# Tuning a minibinder against ribosomal protein uS10

The target was small ribosomal subunit protein uS10 from Halobacteriales.

Target sequence: MPFVTKLSFESGDREVLDRVVNDIKERAAHKGVQLKGPHPHPATEVSAPQYKRLQPGDGFEPWKFSVYTRDIEIHDHDQFAREVAGDEYPESIHVEANVEQRSGVGT

Starting binder: SKKFVFKTPTEEAREYIEARKESGVDGPEIDPENPNTFVFSFEDDDGDPVRLVIEADDPDYAVVYLYIN

A model of the two together, with the target as the first chain:
Amino acid sequence: MPFVTKLSFESGDREVLDRVVNDIKERAAHKGVQLKGPHPHPATEVSAPQYKRLQPGDGFEPWKFSVYTRDIEIHDHDQFAREVAGDEYPESIHVEANVEQRSGVGT
Amino acid sequence: SKKFVFKTPTEEAREYIEARKESGVDGPEIDPENPNTFVFSFEDDDGDPVRLVIEADDPDYAVVYLYIN
Repeated sequence: MPFVTKLSFESGDREVLDRVVNDIKERAAHKGVQLKGPHPHPATEVSAPQYKRLQPGDGFEPWKFSVYTRDIEIHDHDQFAREVAGDEYPESIHVEANVEQRSGVGT
Repeated sequence: SKKFVFKTPTEEAREYIEARKESGVDGPEIDPENPNTFVFSFEDDDGDPVRLVIEADDPDYAVVYLYIN
């Protein structure tokens, strides 16, 4: 029964994020595992509250951080998918994994 | 609940800490065992807690944790 493991990697550290997902892609290629992605999402922003209103010109400077996301899919390779989902990543990386059973209906 | 982790230059993180102190908002909580770790507690528009934790041990890069609901 075909399986797709979808993984979403999220980080505020773009350089580390790309290294992590590219390493996974390379490992998949060496093992002959079908992997789709990494697919980037548009960056989002998060902000810490503004604290400073004392500067001339009314400069409110929130502390803004960019958050990056890369999605991958691992097809029909449960062992590799479990290794990737259960691996230890730098603390700046958040990983979510979802397993879907594909029926093979449609395209 | 969601956690974001960022790396930022330590100088930038320290500037934020000083700016918050100057704004008249409550200062950071400091863990006596981790004197370079600064904890700020806020609420979002819905009244849900938000925490910002800054670890500024390294002279070059600070680690910033943002916990949101």

Every structure and outcome here was computed, and none was measured in a lab.

## 1. E22D

Binder E22, in the first helix, had no lasting contact with the target. Shortening it to aspartate left predicted affinity about level. D22 found no steady partner either, and the starting design remained the running best.

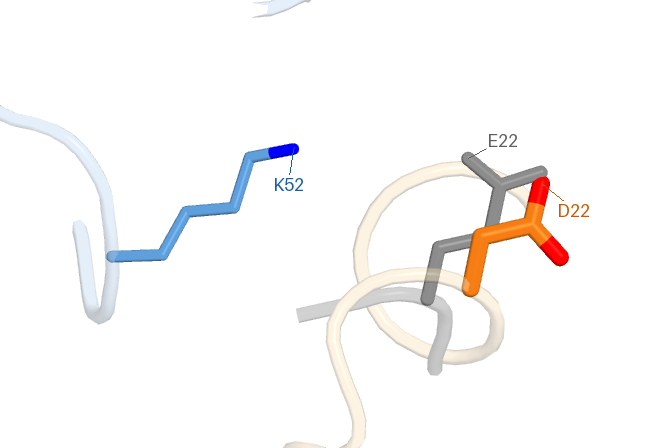
E22D near target K52, with the old side chain in gray, the new one in orange and target residues in blue. The close-ups each come from a single predicted structure, whose polar contacts are dashed; the text goes by what most predictions agree on, which may be fewer bonds.

## 2. E12K

In the same helix, binder E12 lay against target W63 and hydrogen-bonded to it. Reversing its charge was computed to be neutral, and the mutation was not kept. Lysine still touched W63, although the hydrogen bond and binder A13's contact with that ring disappeared. Both were apparently dispensable.

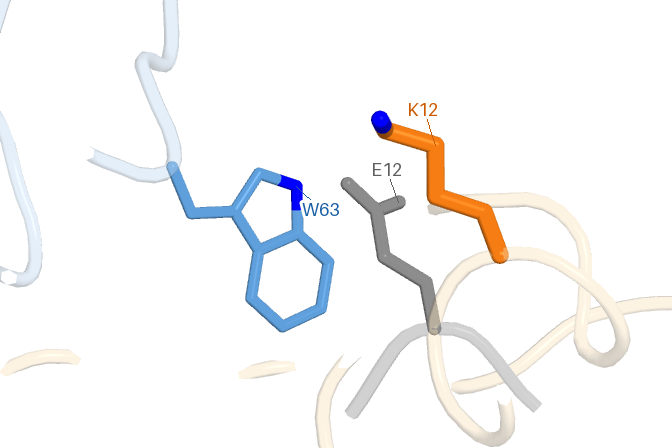
E12K beside target W63.

## 3. T8W/Y65H

Binder T8, on the first strand, touched target W63, while binder Y65, on the fourth, met target E91. The pair of mutations was predicted to weaken binding and was dropped. No reliable binding arrangement emerged. Tryptophan may have crowded the space beside W63, but this variant alone could not separate the two changes.

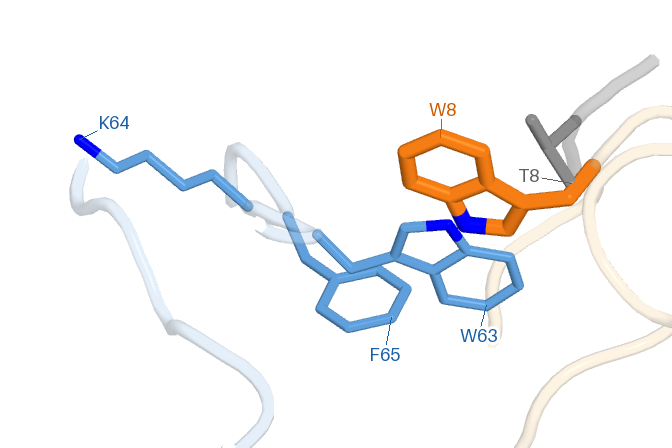
T8W with target W63, K64 and F65.

## 4. K2E/F4M

On the binder's first strand, K2 formed a salt bridge with target E10, and F4 rested on target V46 and V67. Predicted affinity decreased when both were replaced, so both were retained. The variant could not be placed with confidence. Repulsion between two glutamates and loss of the aromatic ring were each plausible causes.

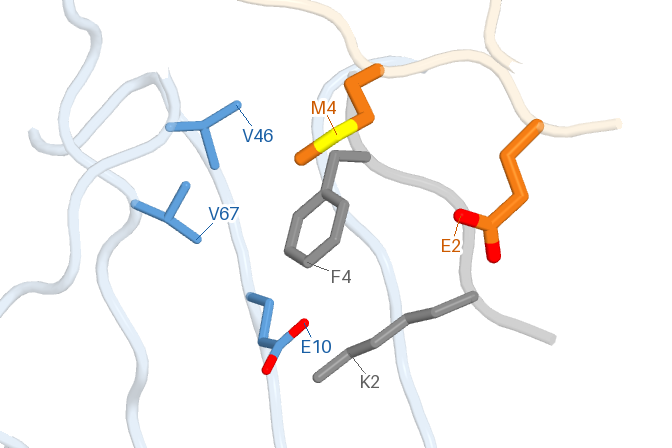
K2E/F4M with target E10, V46 and V67.

## 5. F4S

This mutation replaced only binder F4, the ring covering target V46 and V67. Serine was predicted to destabilize the complex and was rejected. The binder's placement became uncertain, probably because a small polar side chain could not bury the two valines.

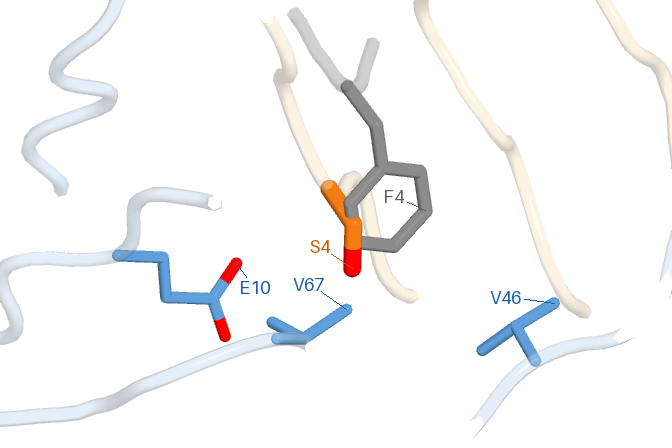
F4S with target E10, V46 and V67.

## 6. A19R

Binder A19, in the first helix, only grazed target Y51 and K52. Arginine made little difference to predicted binding and was not adopted. Despite its reach, it settled on no target residue, which likely explains the lack of effect.

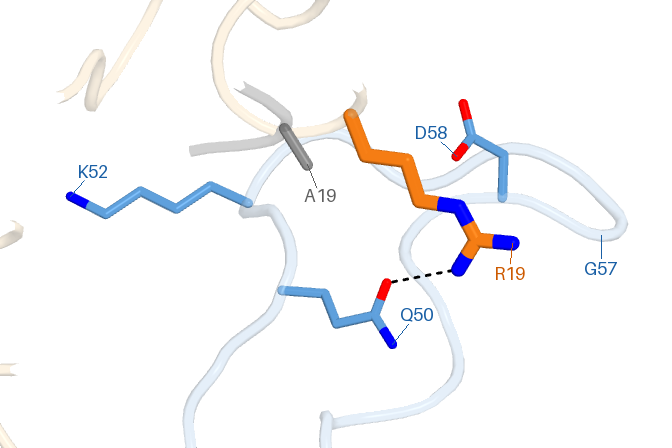
A19R near target Q50, K52, G57 and D58.

## 7. Y65H

Binder Y65, which leaned on target E91, was now mutated alone. The variant was expected to bind about as well as the running best, which stayed in place. Histidine merely brushed E91, suggesting that this contact mattered little. It also pointed to T8W as the likelier problem in variant 3.

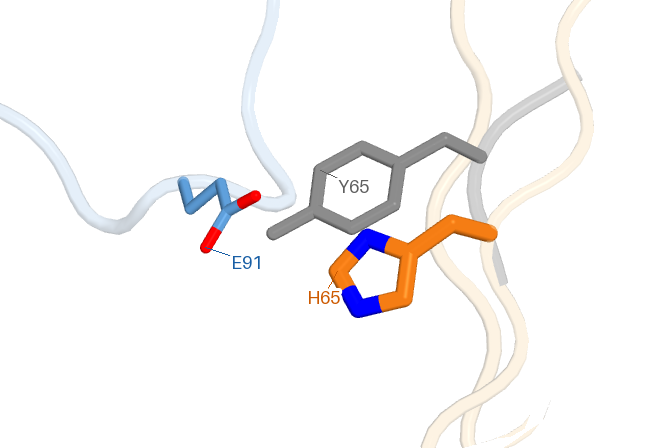
Y65H beside target E91.

## 8. F4L/K7R

Binder F4 covered target V46 and V67, while K7, farther along the same strand, skimmed target D13. The double mutation was computed to be roughly neutral and was set aside. Leucine held both valine contacts, and arginine stayed at the margin. Compared with serine, leucine seemed to supply enough hydrophobic bulk to stand in for the ring.

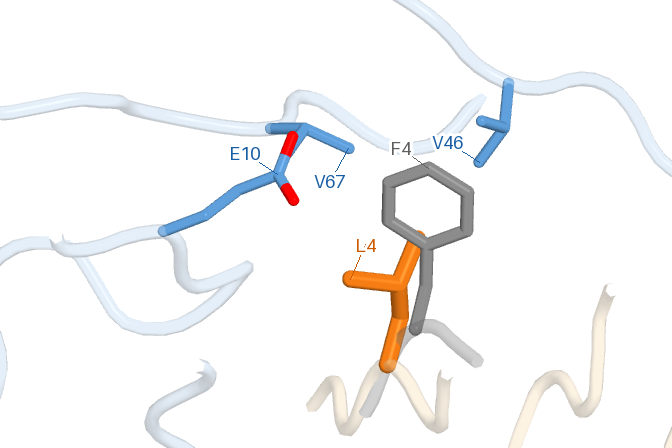
F4L with target E10, V46 and V67.

## 9. E12Y/V64K

Binder E12 hydrogen-bonded to target W63, and binder V64, on the fourth strand, nestled against target W63 and F65. This combination was predicted to weaken binding severely and was discarded. It yielded no dependable model of the complex. Burying a charged lysine against aromatic rings may have been costly, although the bulky tyrosine could also have contributed.

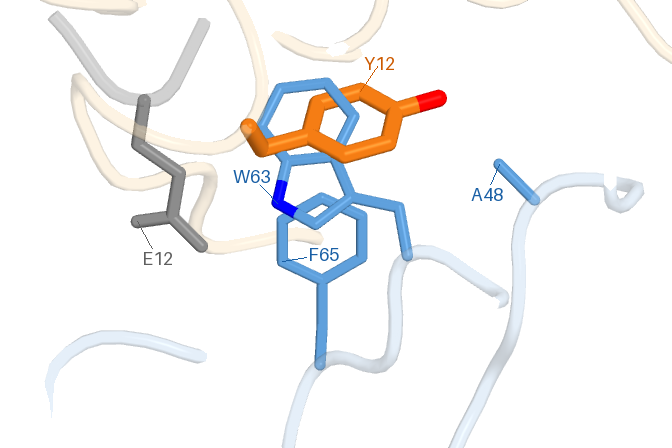
E12Y, overlaid on the earlier design's pose, with target A48, W63 and F65.

## 10. K2R

Binder K2 paired its positive charge with target E10. With arginine there, predicted affinity increased, and this variant became the running best. R2 made the same salt bridge, so the contacts alone did not explain the gain. Its broad guanidinium group may have offered the carboxylate better hydrogen-bond geometry.

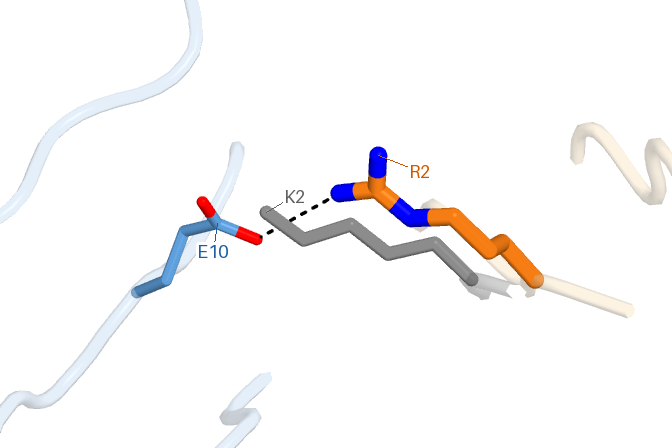
K2R beside target E10.

## 11. F6Y/A19N

In the running best, F6 on the first strand touched target G12, F65 and V67, and binder A19 lay against target Y51. Together, the mutations were predicted to stabilize the complex greatly, and both were carried forward.

Y6 stayed against G12 and F65 and hydrogen-bonded to the backbone of target S66. N19 hydrogen-bonded to target Q50 and touched target F60. Elsewhere, binder F4 traded target V46 for E10 and S11, and binder Y16 gained target A48. Binder K7 lost a salt bridge to target D13, and binder V50 left target P49. The new hydrogen bonds plausibly helped, but neither mutation could be credited alone.

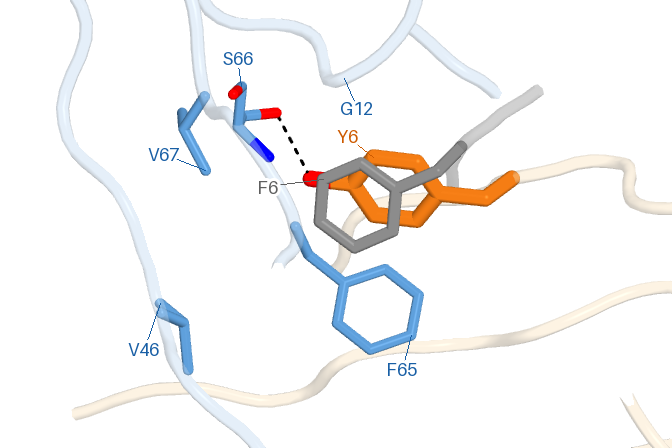
F6Y with target G12, V46, F65, S66 and V67.

## 12. A13I/F42L

Binder A13, in the first helix, scarcely reached target W63, while binder F42, on the second strand, spanned target V46 through P49. The variant was expected to be a much weaker binder and went no further.

Isoleucine made firmer contact with W63, but leucine covered only target A48 and P49. Binder E12 and Y16 also lost their packing against target W63 and A48, respectively. A nudged helix, the missing ring or both could have been responsible.

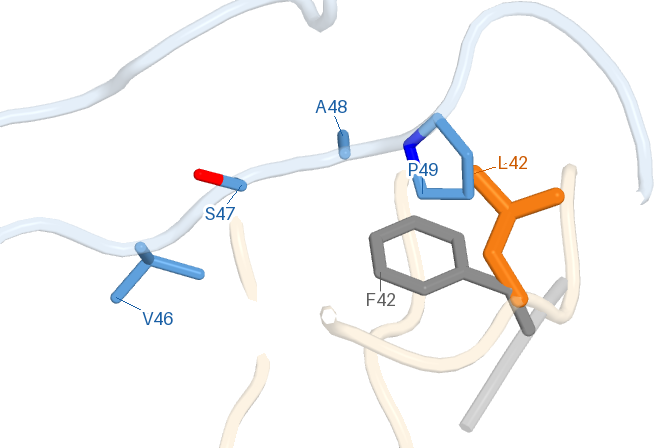
F42L with target V46, S47, A48 and P49.

## 13. F4S

Binder F4 now sat against target E10, S11 and V67. In this setting, serine was computed to be highly unfavorable, so phenylalanine stayed. Only a glancing contact with V67 survived. Although its neighbors had shifted, the position still appeared to need a large hydrophobic side chain.

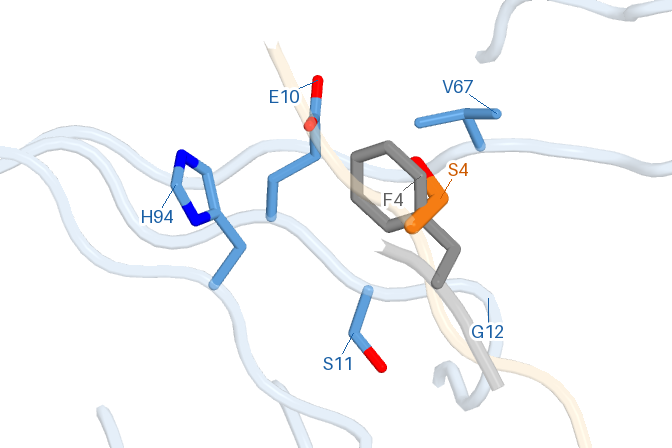
F4S with target E10, S11, G12, V67 and H94.

## 14. F42Y

This mutation added a hydroxyl to binder F42, the ring lying along target V46 through P49. Predicted affinity decreased, and the running best was unchanged.

Tyrosine hydrogen-bonded to the backbone of target S47 and kept A48 and P49, but gave up V46. Binder Y65 gained a hydrogen bond to target E91, while binder L52 lost touch with target F65. The added bonds apparently did not repay the lost hydrophobic packing, perhaps because polar groups must shed water before they can pair.

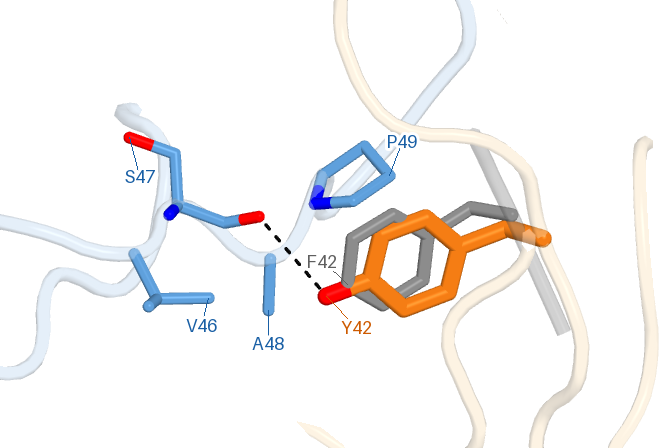
F42Y with target V46, S47, A48 and P49.

## 15. Y6E

Binder Y6 contacted target G12, F65 and S66, hydrogen-bonding to the S66 backbone. Glutamate was predicted to destabilize the complex sharply and was rejected. It kept only the F65 contact. Binder F4 shifted partners, and binder N19 lost its hydrogen bond to target Q50. A shorter, charged side chain probably could neither fill the ring's space nor replace its hydroxyl as a donor.

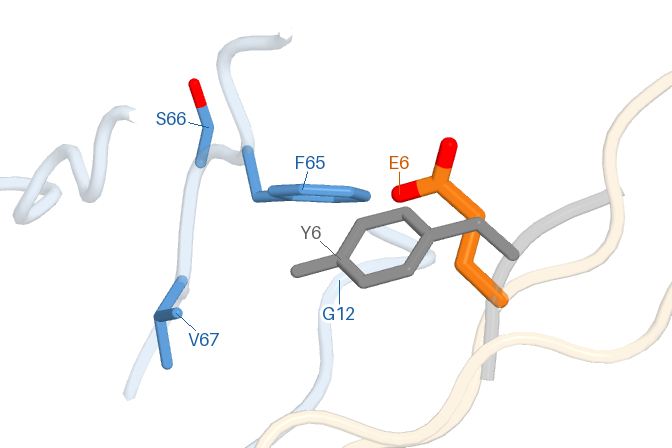
Y6E with target G12, F65, S66 and V67.

## 16. R2L

Binder R2 formed a salt bridge with target E10 and rested against target H94. Leucine was predicted to weaken binding, so arginine remained. The H94 contact persisted without the salt bridge, suggesting that positive charge was an important part of this position's contribution.

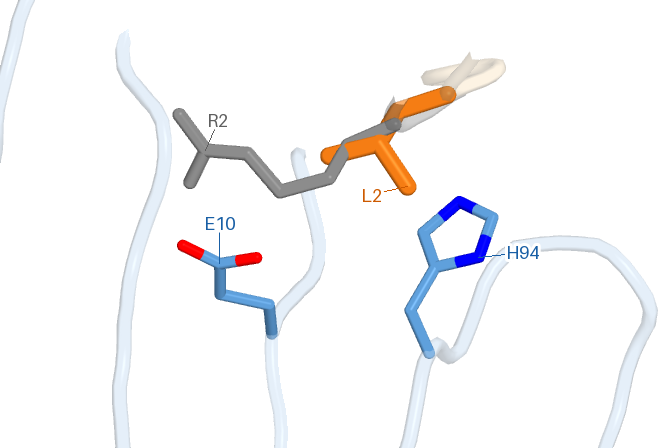
R2L with target E10 and H94.

## 17. R20N

Binder R20, in the first helix, touched target P49 and hydrogen-bonded to its backbone. Predicted affinity held about steady with asparagine, which was not carried forward. N20 bonded to the backbones of target P49 and Y51 and touched Q50, while binder Y16 lost contact with P49. The gains and losses may have canceled out.

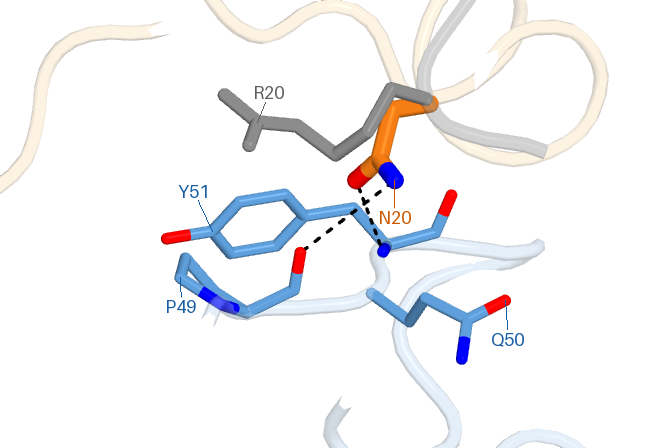
R20N with target P49, Q50 and Y51.

## 18. V5I

On the first strand, binder V5 lay against target E91 and S92. Isoleucine was predicted to strengthen binding and joined the running best. Its partners were the same, leaving the cause unclear, though the extra carbon may have made for a closer fit.

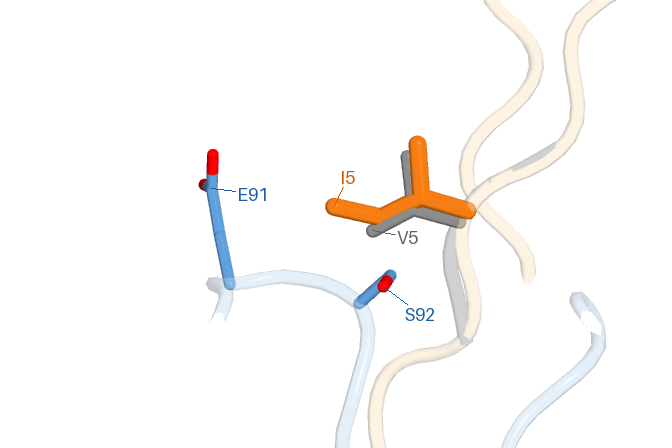
V5I with target E91 and S92.

## What this target wants from a binder

The best design overall carried K2R/V5I/F6Y/A19N. Its interface was modeled with confidence, and it was expected to be a far stronger binder than the starting design.

Final binder: SRKFIYKTPTEEAREYIENRKESGVDGPEIDPENPNTFVFSFEDDDGDPVRLVIEADDPDYAVVYLYIN

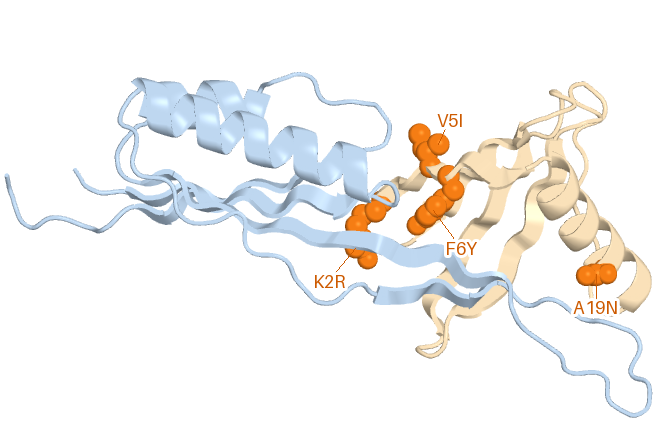
The final complex, with the target in pale blue, the binder in pale orange and side chains that differ from the start as orange spheres.

Along the binder's first strand, the predictions favored a positive charge at position 2, preferably arginine, facing target E10. They also favored a large hydrophobic residue at 4 against target V67, and isoleucine over valine at 5 beside target E91 and S92. The largest predicted gain came jointly from tyrosine at 6, bonding to the target's S66 backbone, and asparagine at helix position 19, bonding to target Q50.

At binder position 42, phenylalanine covered target V46 through P49 most fully. Binder L52, V64, L66 and I68 added a nonpolar surface against target F65 and V46, though none was tested alone. Binder positions 12, 20, 22 and 65 tolerated the single substitutions tried.

The predictions argued against a small polar residue at 4, an acid at 6, loss of the positive charge at 2 and a hydroxyl on the ring at 42. Paired mutations also cast suspicion on tryptophan at 8, lysine at 64 and the A13I/F42L combination. An extra hydrogen bond was no guarantee of higher predicted affinity when hydrophobic packing was lost along with it.